# Fitting a nanobody to a TfoX N-terminal domain

How does a binder grip a surface where greasy side chains sit among charged ones? It has to cover the nonpolar parts without stripping water from charges that it leaves unpaired. That is the problem at this largely helical site on a TfoX N-terminal domain-containing protein from Chloroflexota.

The target: MAYNQTLAERVHTILKDEGVVEKKMFGGVDYLLNGNMACGVHGENLIVRVGEERYEEILTHPLAKPFDLTGKPMTGWVEILPTGTSRDVDLAGWVRTGIAYARSLPSKK

The starting nanobody: AVQLQASGGGFVQPGGSLRLSCAASGFTPNLGRMGWFRQAPGKEREFVSSIDMLVGRTNYADSVKGRFTISRDNSKNTVYLQMNSLRAEDTATYYCAKAKGFSPDAPYDYWGQGTQVTVSS

Predicted structure:
């Protein structure tokens, strides 16, 4: 079991009209807008791309942690613990944060 | 230069309603925590309500729960305080404030000028 499928279904519901593409990658699911990852579900956690400009301030959020894919934190990416996504309003807020950042980027196609 | 511009105060009868607004400028949009505080003459400033500008989670002082609602407009970097069922004890200067970051323990470092709310028969 590579990722929390219930969490992924909740994310899908939030994103269903946003024009995202769902991709399964390395034991998780990623949600891309115009070829740019906005967020994903890996294991029990939500991954959100917030970008480098906002990264340090967003990391002051108690339930956000650096995202570590290769043993080193990836600047501009945060991992949200399950307690940070348990309420629908909190999950939607994080997911929309990732979508807003992805929308600001040039398309990749 | 950072600024918080609070408005919407006024005179109202008990049981009435007012809506306060606070526009933030000079900050990165939709980050940190914003809140409302109030201070009556001769009393210490007290917390009223707050909102996480990123995810939208709200908090309220017990004295205003069920009567006041904090909300935000992300497109304007603005918070609102809808005050219903107003009572004489709600009379105060209301201040908008902003904290750096999202920690619940972070101090509110930026303050608006305040807007007067007077509830009187």
């Amino acid at each position: 079991m590579a990722y929390n499928q219930t969490l992924a279904e909740r994310v899908h519901t939030i994103l269903k009209d946003e024009g995202v593409v769902e991709k399964k990658m390395f034991g998780g699911v990623d949600y891309l807008l115009n070829g740019n990852m906005a967020c994903g579900v890996h294991g029990e956690n939500l991954i959100v791309r917030v970008g480098e400009e906002r990264y340090e301030e967003i990391l002051t959020h108690p339930l956000a942690k650096p995202f570590d894919l290769t043993g080193k934190p990836m600047t501009g990416w945060v991992e949200i613990l399950p307690t940070g996504t348990s309420r629908d309003v909190d999950l939607a807020g994080w997911v929309r944060t990732g979508i807003a950042y992805a929308r600001s980027l040039p398309s990749k196609k | 230069a950072v600024q918080l511009q609070a408005s919407g105060g006024g005179f109202v009868q008990p049981g009435g309603s007012l809506r306060l607004s606070c526009a933030a400028s000079g900050f990165t949009p939709n980050l940190g925590r914003m809140g409302w505080f109030r201070q009556a003459p001769g009393k210490e400033r007290e917390f009223v309500s707050s909102i996480d500008m990123l995810v939208g989670r709200t908090n309220y002082a017990d004295s205003v729960k069920g009567r006041f609602t904090i909300s935000r407009d992300n497109s304007k970097n603005t918070v609102y305080l809808q005050m219903n069922s107003l009572r004489a004890e709600d009379t105060a200067t209301y201040y908008c404030a902003k904290a750096k970051g999202f920690s619940p323990d972070a101090p509110y470092d930026y303050w608006g000028q305040g807007t007067q709310v007077t509830v009187s028969s």

Every structure and binding outcome here is predicted, not measured. Residues are numbered sequentially along each chain, not by an antibody scheme. Each nanobody mutant is compared with the current lead, initially the starting design.

1. What does changing proline 29 to leucine do in the CDR1 loop? Predicted affinity falls. Pro29 only grazes the target's Arg54, yet the mutant cannot be placed reliably. Proline's rigid ring may help shape the loop.

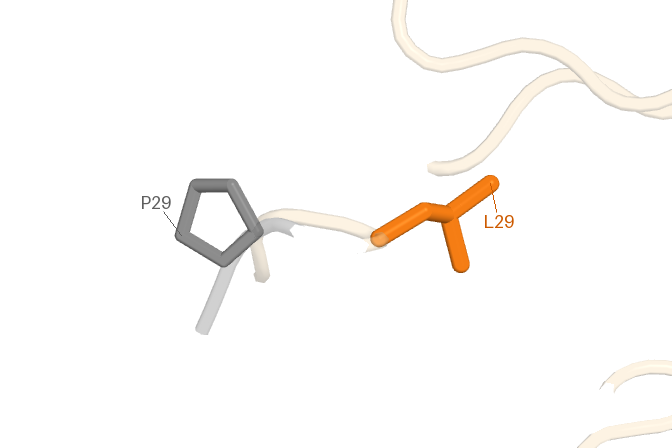
Proline 29 to leucine, overlaid on the earlier pose with no target residue near enough to draw; close-ups show old side chains in gray, new ones in orange and target residues in blue. Here and below, any dashes link polar atoms that lie close in one sampled model; a bond that most other predictions lack is treated as absent in the text.

2. How does arginine 57 to glutamine fare in CDR2? Computed binding goes down. Arg57 forms a salt bridge with the target's Asp90 while lying against the like-charged Arg87; glutamine merely brushes both. The nanobody's Gly101 and Phe102 also lose backbone hydrogen bonds, and Phe102 leaves the target's Ile58.

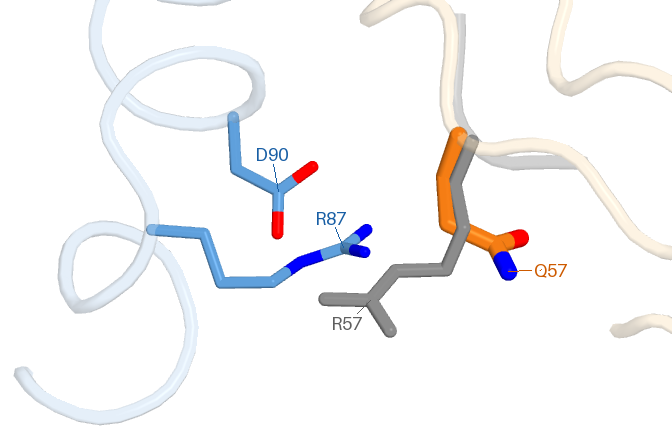
Arginine 57 to glutamine, with target Arg87 and Asp90.

3. What about methionine 53 to leucine together with valine 55 to leucine? The pair is predicted to impair binding. Position 53 still lacks a consistent partner, and position 55 still meets the target's Gly93 and Trp94. The nanobody's Asp52 loses its hydrogen bond to target His61, a possible cause that cannot be pinned on either substitution.

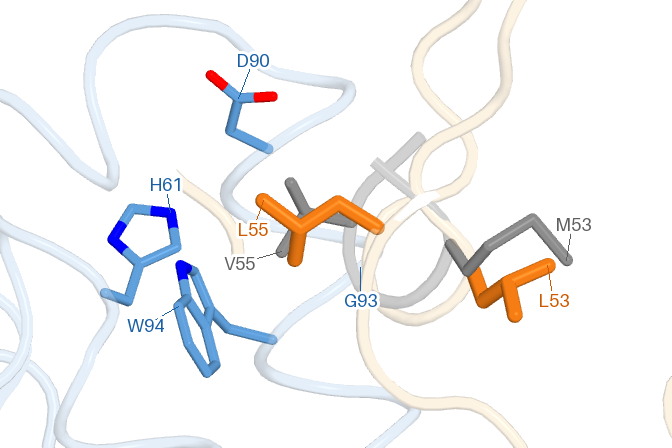
Methionine 53 and valine 55 to leucine, with target His61, Asp90, Gly93 and Trp94.

4. What comes of arginine 57 to phenylalanine plus phenylalanine 102 to tyrosine in CDR3? Predicted affinity falls sharply, and no dependable pose emerges. One substitution removes the charge paired with target Asp90; the other adds a hydroxyl to a ring resting against target Glu57, Ile58 and His61. Either could be responsible.

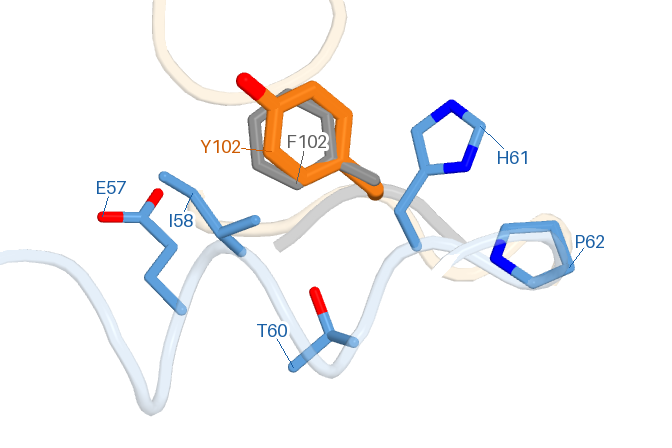
Phenylalanine 102 to tyrosine, with target Glu57, Ile58, Thr60 and His61.

5. What happens with asparagine 30 to glycine and leucine 31 to isoleucine? Computed binding goes up, and this becomes the current lead. Ile31 retains the target's Arg54 and Glu57 but not Ile58, while position 30 still skims Arg54. The nanobody's Thr28 now leans on that arginine, and its Pro29 backbone hydrogen-bonds to it. These gains seem to outweigh losses in CDR3, where Gly101 lets go of target Glu57, and Phe102 of Glu57 and Ile58.

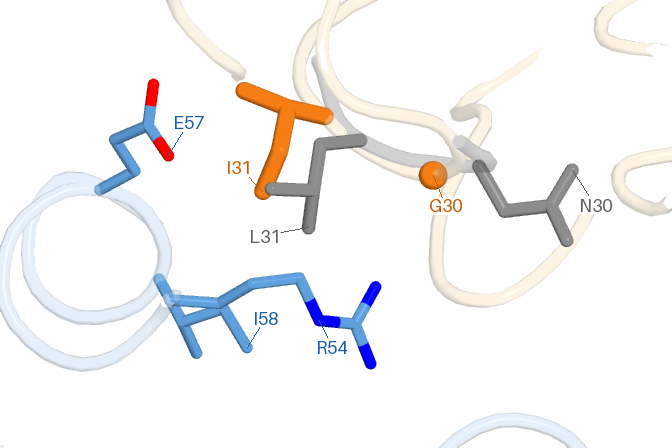
Asparagine 30 to glycine and leucine 31 to isoleucine, with target Arg54, Glu57 and Ile58.

6. How about isoleucine 31 to serine? This mutant is much less likely to bind, by the model, and has no convincing placement. Small, polar serine probably cannot replace isoleucine against the carbon stems of the target's Arg54 and Glu57.

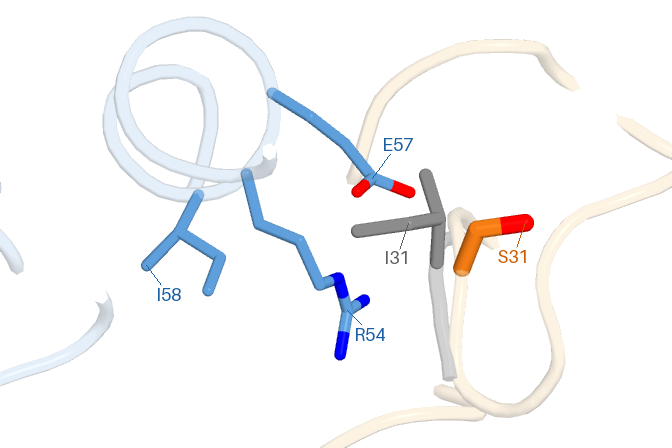
Isoleucine 31 to serine, with target Arg54, Glu57 and Ile58.

7. What does proline 29 to aspartate do? It is predicted to destabilize the complex greatly, leaving the pose uncertain. An acid near the target's Arg54 sounds attractive, but Pro29 engages that residue through its backbone. As with leucine, losing the ring may unsettle the loop.

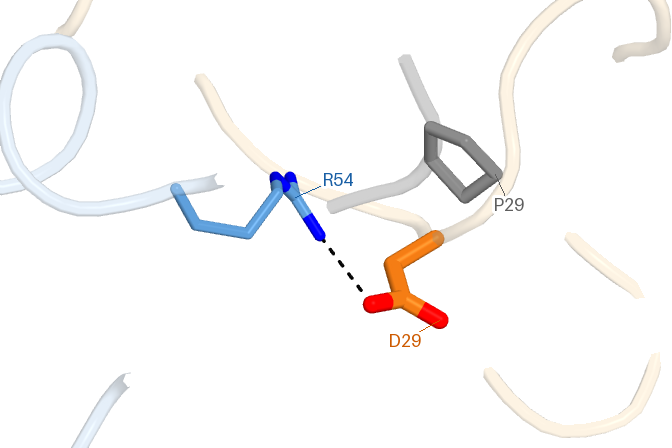
Proline 29 to aspartate, with target Arg54.

8. What follows from methionine 53 to tryptophan? Computed binding drops steeply, with no trustworthy pose. Met53 has no lasting contact with the target, so contacts do not explain this; the bulky indole might distort CDR2.

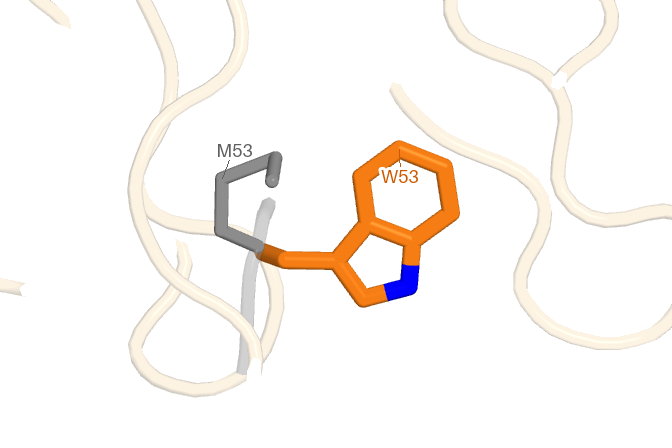
Methionine 53 to tryptophan, with no target residue near enough to draw.

9. How does valine 55 to leucine fare alone? Predicted affinity rises, and Leu55 joins the current lead. The longer side chain keeps the target's Gly93 and Trp94 and also reaches His61 and Asp90, plausibly filling the space better. Mutant 3 may have suffered from its Leu53, although its CDR1 differs too.

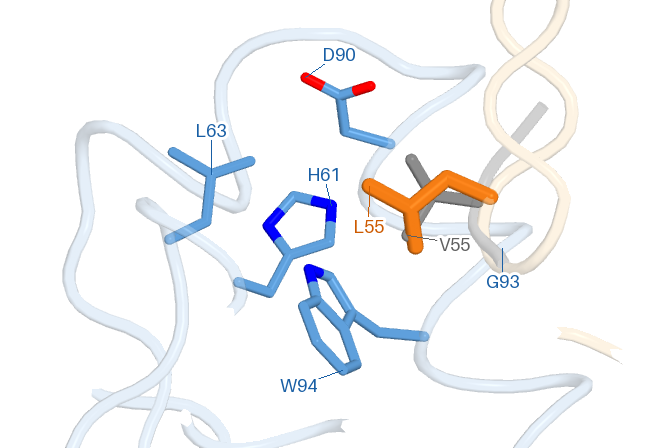
Valine 55 to leucine, with target His61, Leu63, Asp90, Gly93 and Trp94.

10. What about aspartate 109 to isoleucine in CDR3? It is predicted to impair binding. Neither side chain touches the target consistently, so the contacts offer no explanation.

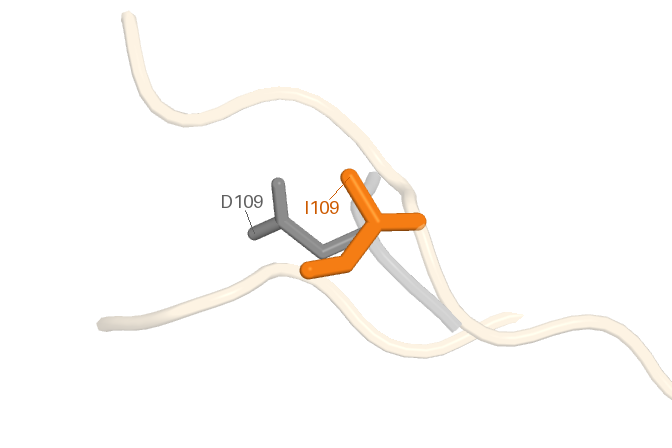
Aspartate 109 to isoleucine, with no target residue near enough to draw.

11. What results from threonine 28 to histidine with phenylalanine 102 to histidine? Predicted affinity falls a long way, and the pose is unresolved. In the current lead, Thr28 touches target Arg54 and hydrogen-bonds to Glu57, while Phe102 rests against target His61. Histidine may be too bulky at the first position, too polar at the second, or both.

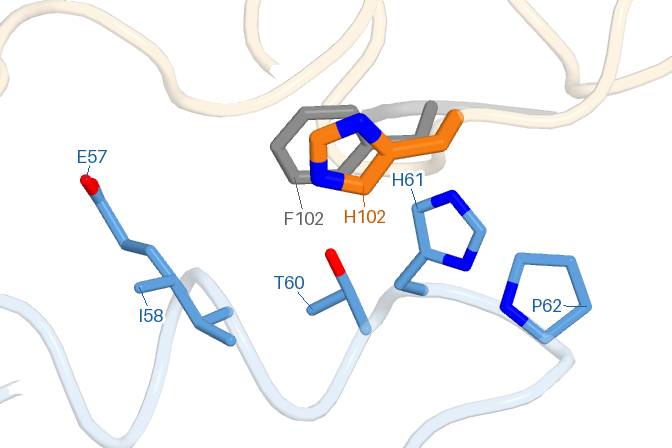
Phenylalanine 102 to histidine, with target Glu57, Ile58, Thr60 and His61.

12. What does aspartate 52 to glutamine do? The model finds binding far less likely and settles on no clear arrangement. Asp52 hydrogen-bonds to the target's His61, and longer, neutral glutamine presumably matches that partner poorly.

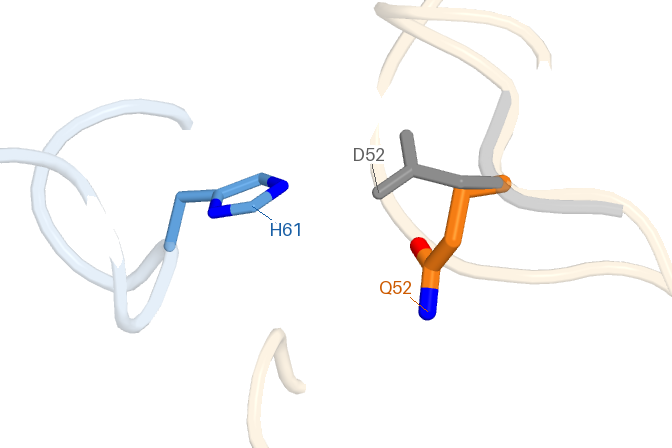
Aspartate 52 to glutamine, overlaid on the earlier pose, with target His61.

13. How about threonine 28 to aspartate with phenylalanine 102 to valine? Computed binding goes down sharply, without a reliable pose. Aspartate could repel the target's Glu57, threonine's hydrogen-bond partner, and valine may be too short to reach target His61. The effects cannot be separated.

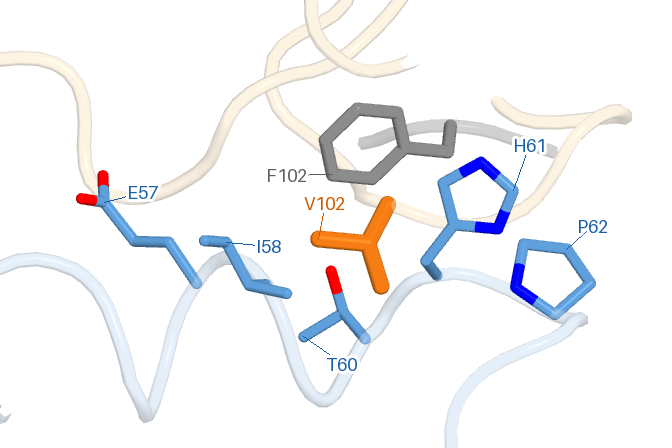
Phenylalanine 102 to valine, overlaid on the earlier pose, with target Glu57, Ile58, Thr60 and His61.

14. What comes of arginine 57 to glycine plus proline 107 to alanine? Together they are predicted to stabilize the complex, and both enter the current lead. Gly57 just brushes the target's Val89, giving up the Asp90 salt bridge but escaping Arg87's like charge. Glutamine also removes the charge yet lowers predicted affinity, so glycine's smallness or flexibility may matter. Position 107 has no regular target contact before or after, but could act through loop shape.

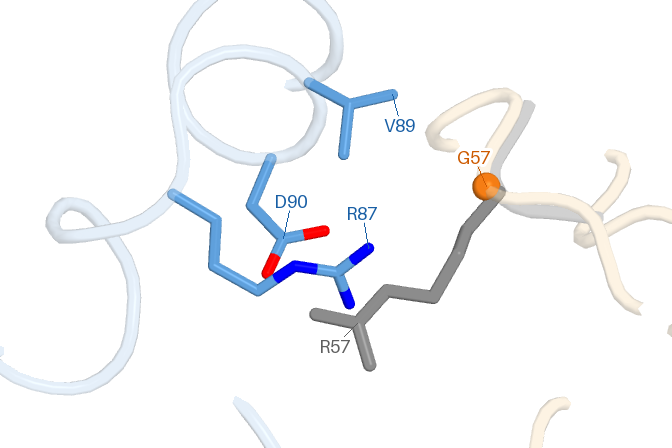
Arginine 57 to glycine, with target Arg87, Val89 and Asp90.

15. What happens with proline 29 to leucine and glycine 30 to leucine? Predicted affinity falls steeply, and the nanobody's placement is in doubt. Replacing both rigid proline and flexible glycine may disrupt the turn that offers a backbone hydrogen bond to the target's Arg54.

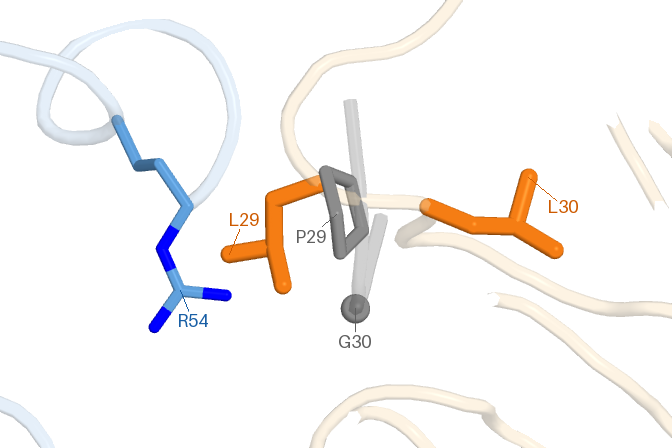
Proline 29 and glycine 30 to leucine, overlaid on the earlier pose, with target Arg54.

16. What about glycine 30 to asparagine with leucine 55 to valine? Restoring these starting residues is predicted to impair binding severely, with no credible pose. Valine probably gives up leucine's reach to target His61 and Asp90. Gly30 hardly meets target Arg54, so any contribution from it may be conformational.

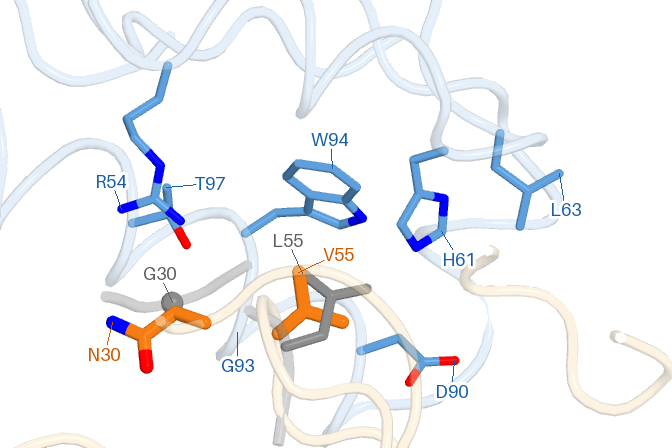
Glycine 30 to asparagine and leucine 55 to valine, with target Arg54, His61, Asp90, Gly93 and Trp94.

The best design overall is mutant 14, carrying Gly30, Ile31, Leu55, Gly57 and Ala107. Its predicted binding is far better than the starting nanobody's, though confidence in the modelled interface is only moderate.

The final nanobody: AVQLQASGGGFVQPGGSLRLSCAASGFTPGIGRMGWFRQAPGKEREFVSSIDMLLGGTNYADSVKGRFTISRDNSKNTVYLQMNSLRAEDTATYYCAKAKGFSPDAAYDYWGQGTQVTVSS

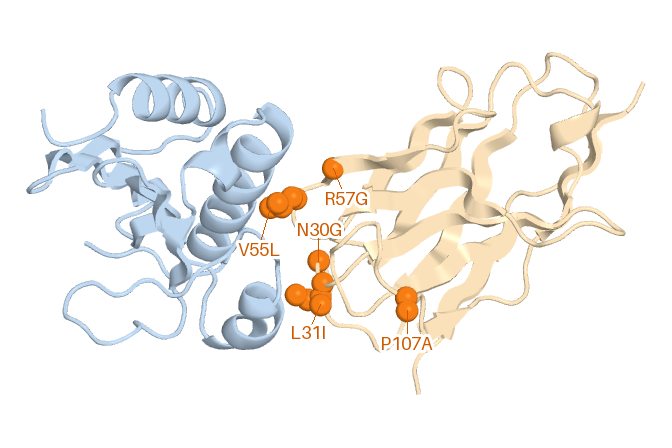
The final complex, with the target pale blue, the nanobody pale orange and side chains that differ from the start as orange spheres.

So what does this target want? In CDR2, the predictions favor aliphatic side chains: Leu54 against the target's Ile58, Trp94 and Thr97, and Leu55 spanning its His61, Asp90, Gly93 and Trp94. Target His61 also takes a hydrogen bond from the short, acidic Asp52 and an aromatic neighbor in Phe102. Around target Arg54, they favor the nanobody's small Thr28, the backbone of Pro29 and nonpolar Ile31.

Gly30, Gly57 and Ala107 belong to favored pairs, but none is tested alone. The predictions argue against replacing the nanobody's Pro29, making position 31 small and polar, or trading Asp52 for glutamine. They also disfavor tryptophan at its position 53 and isoleucine at 109, so even residues without a regular target partner need care.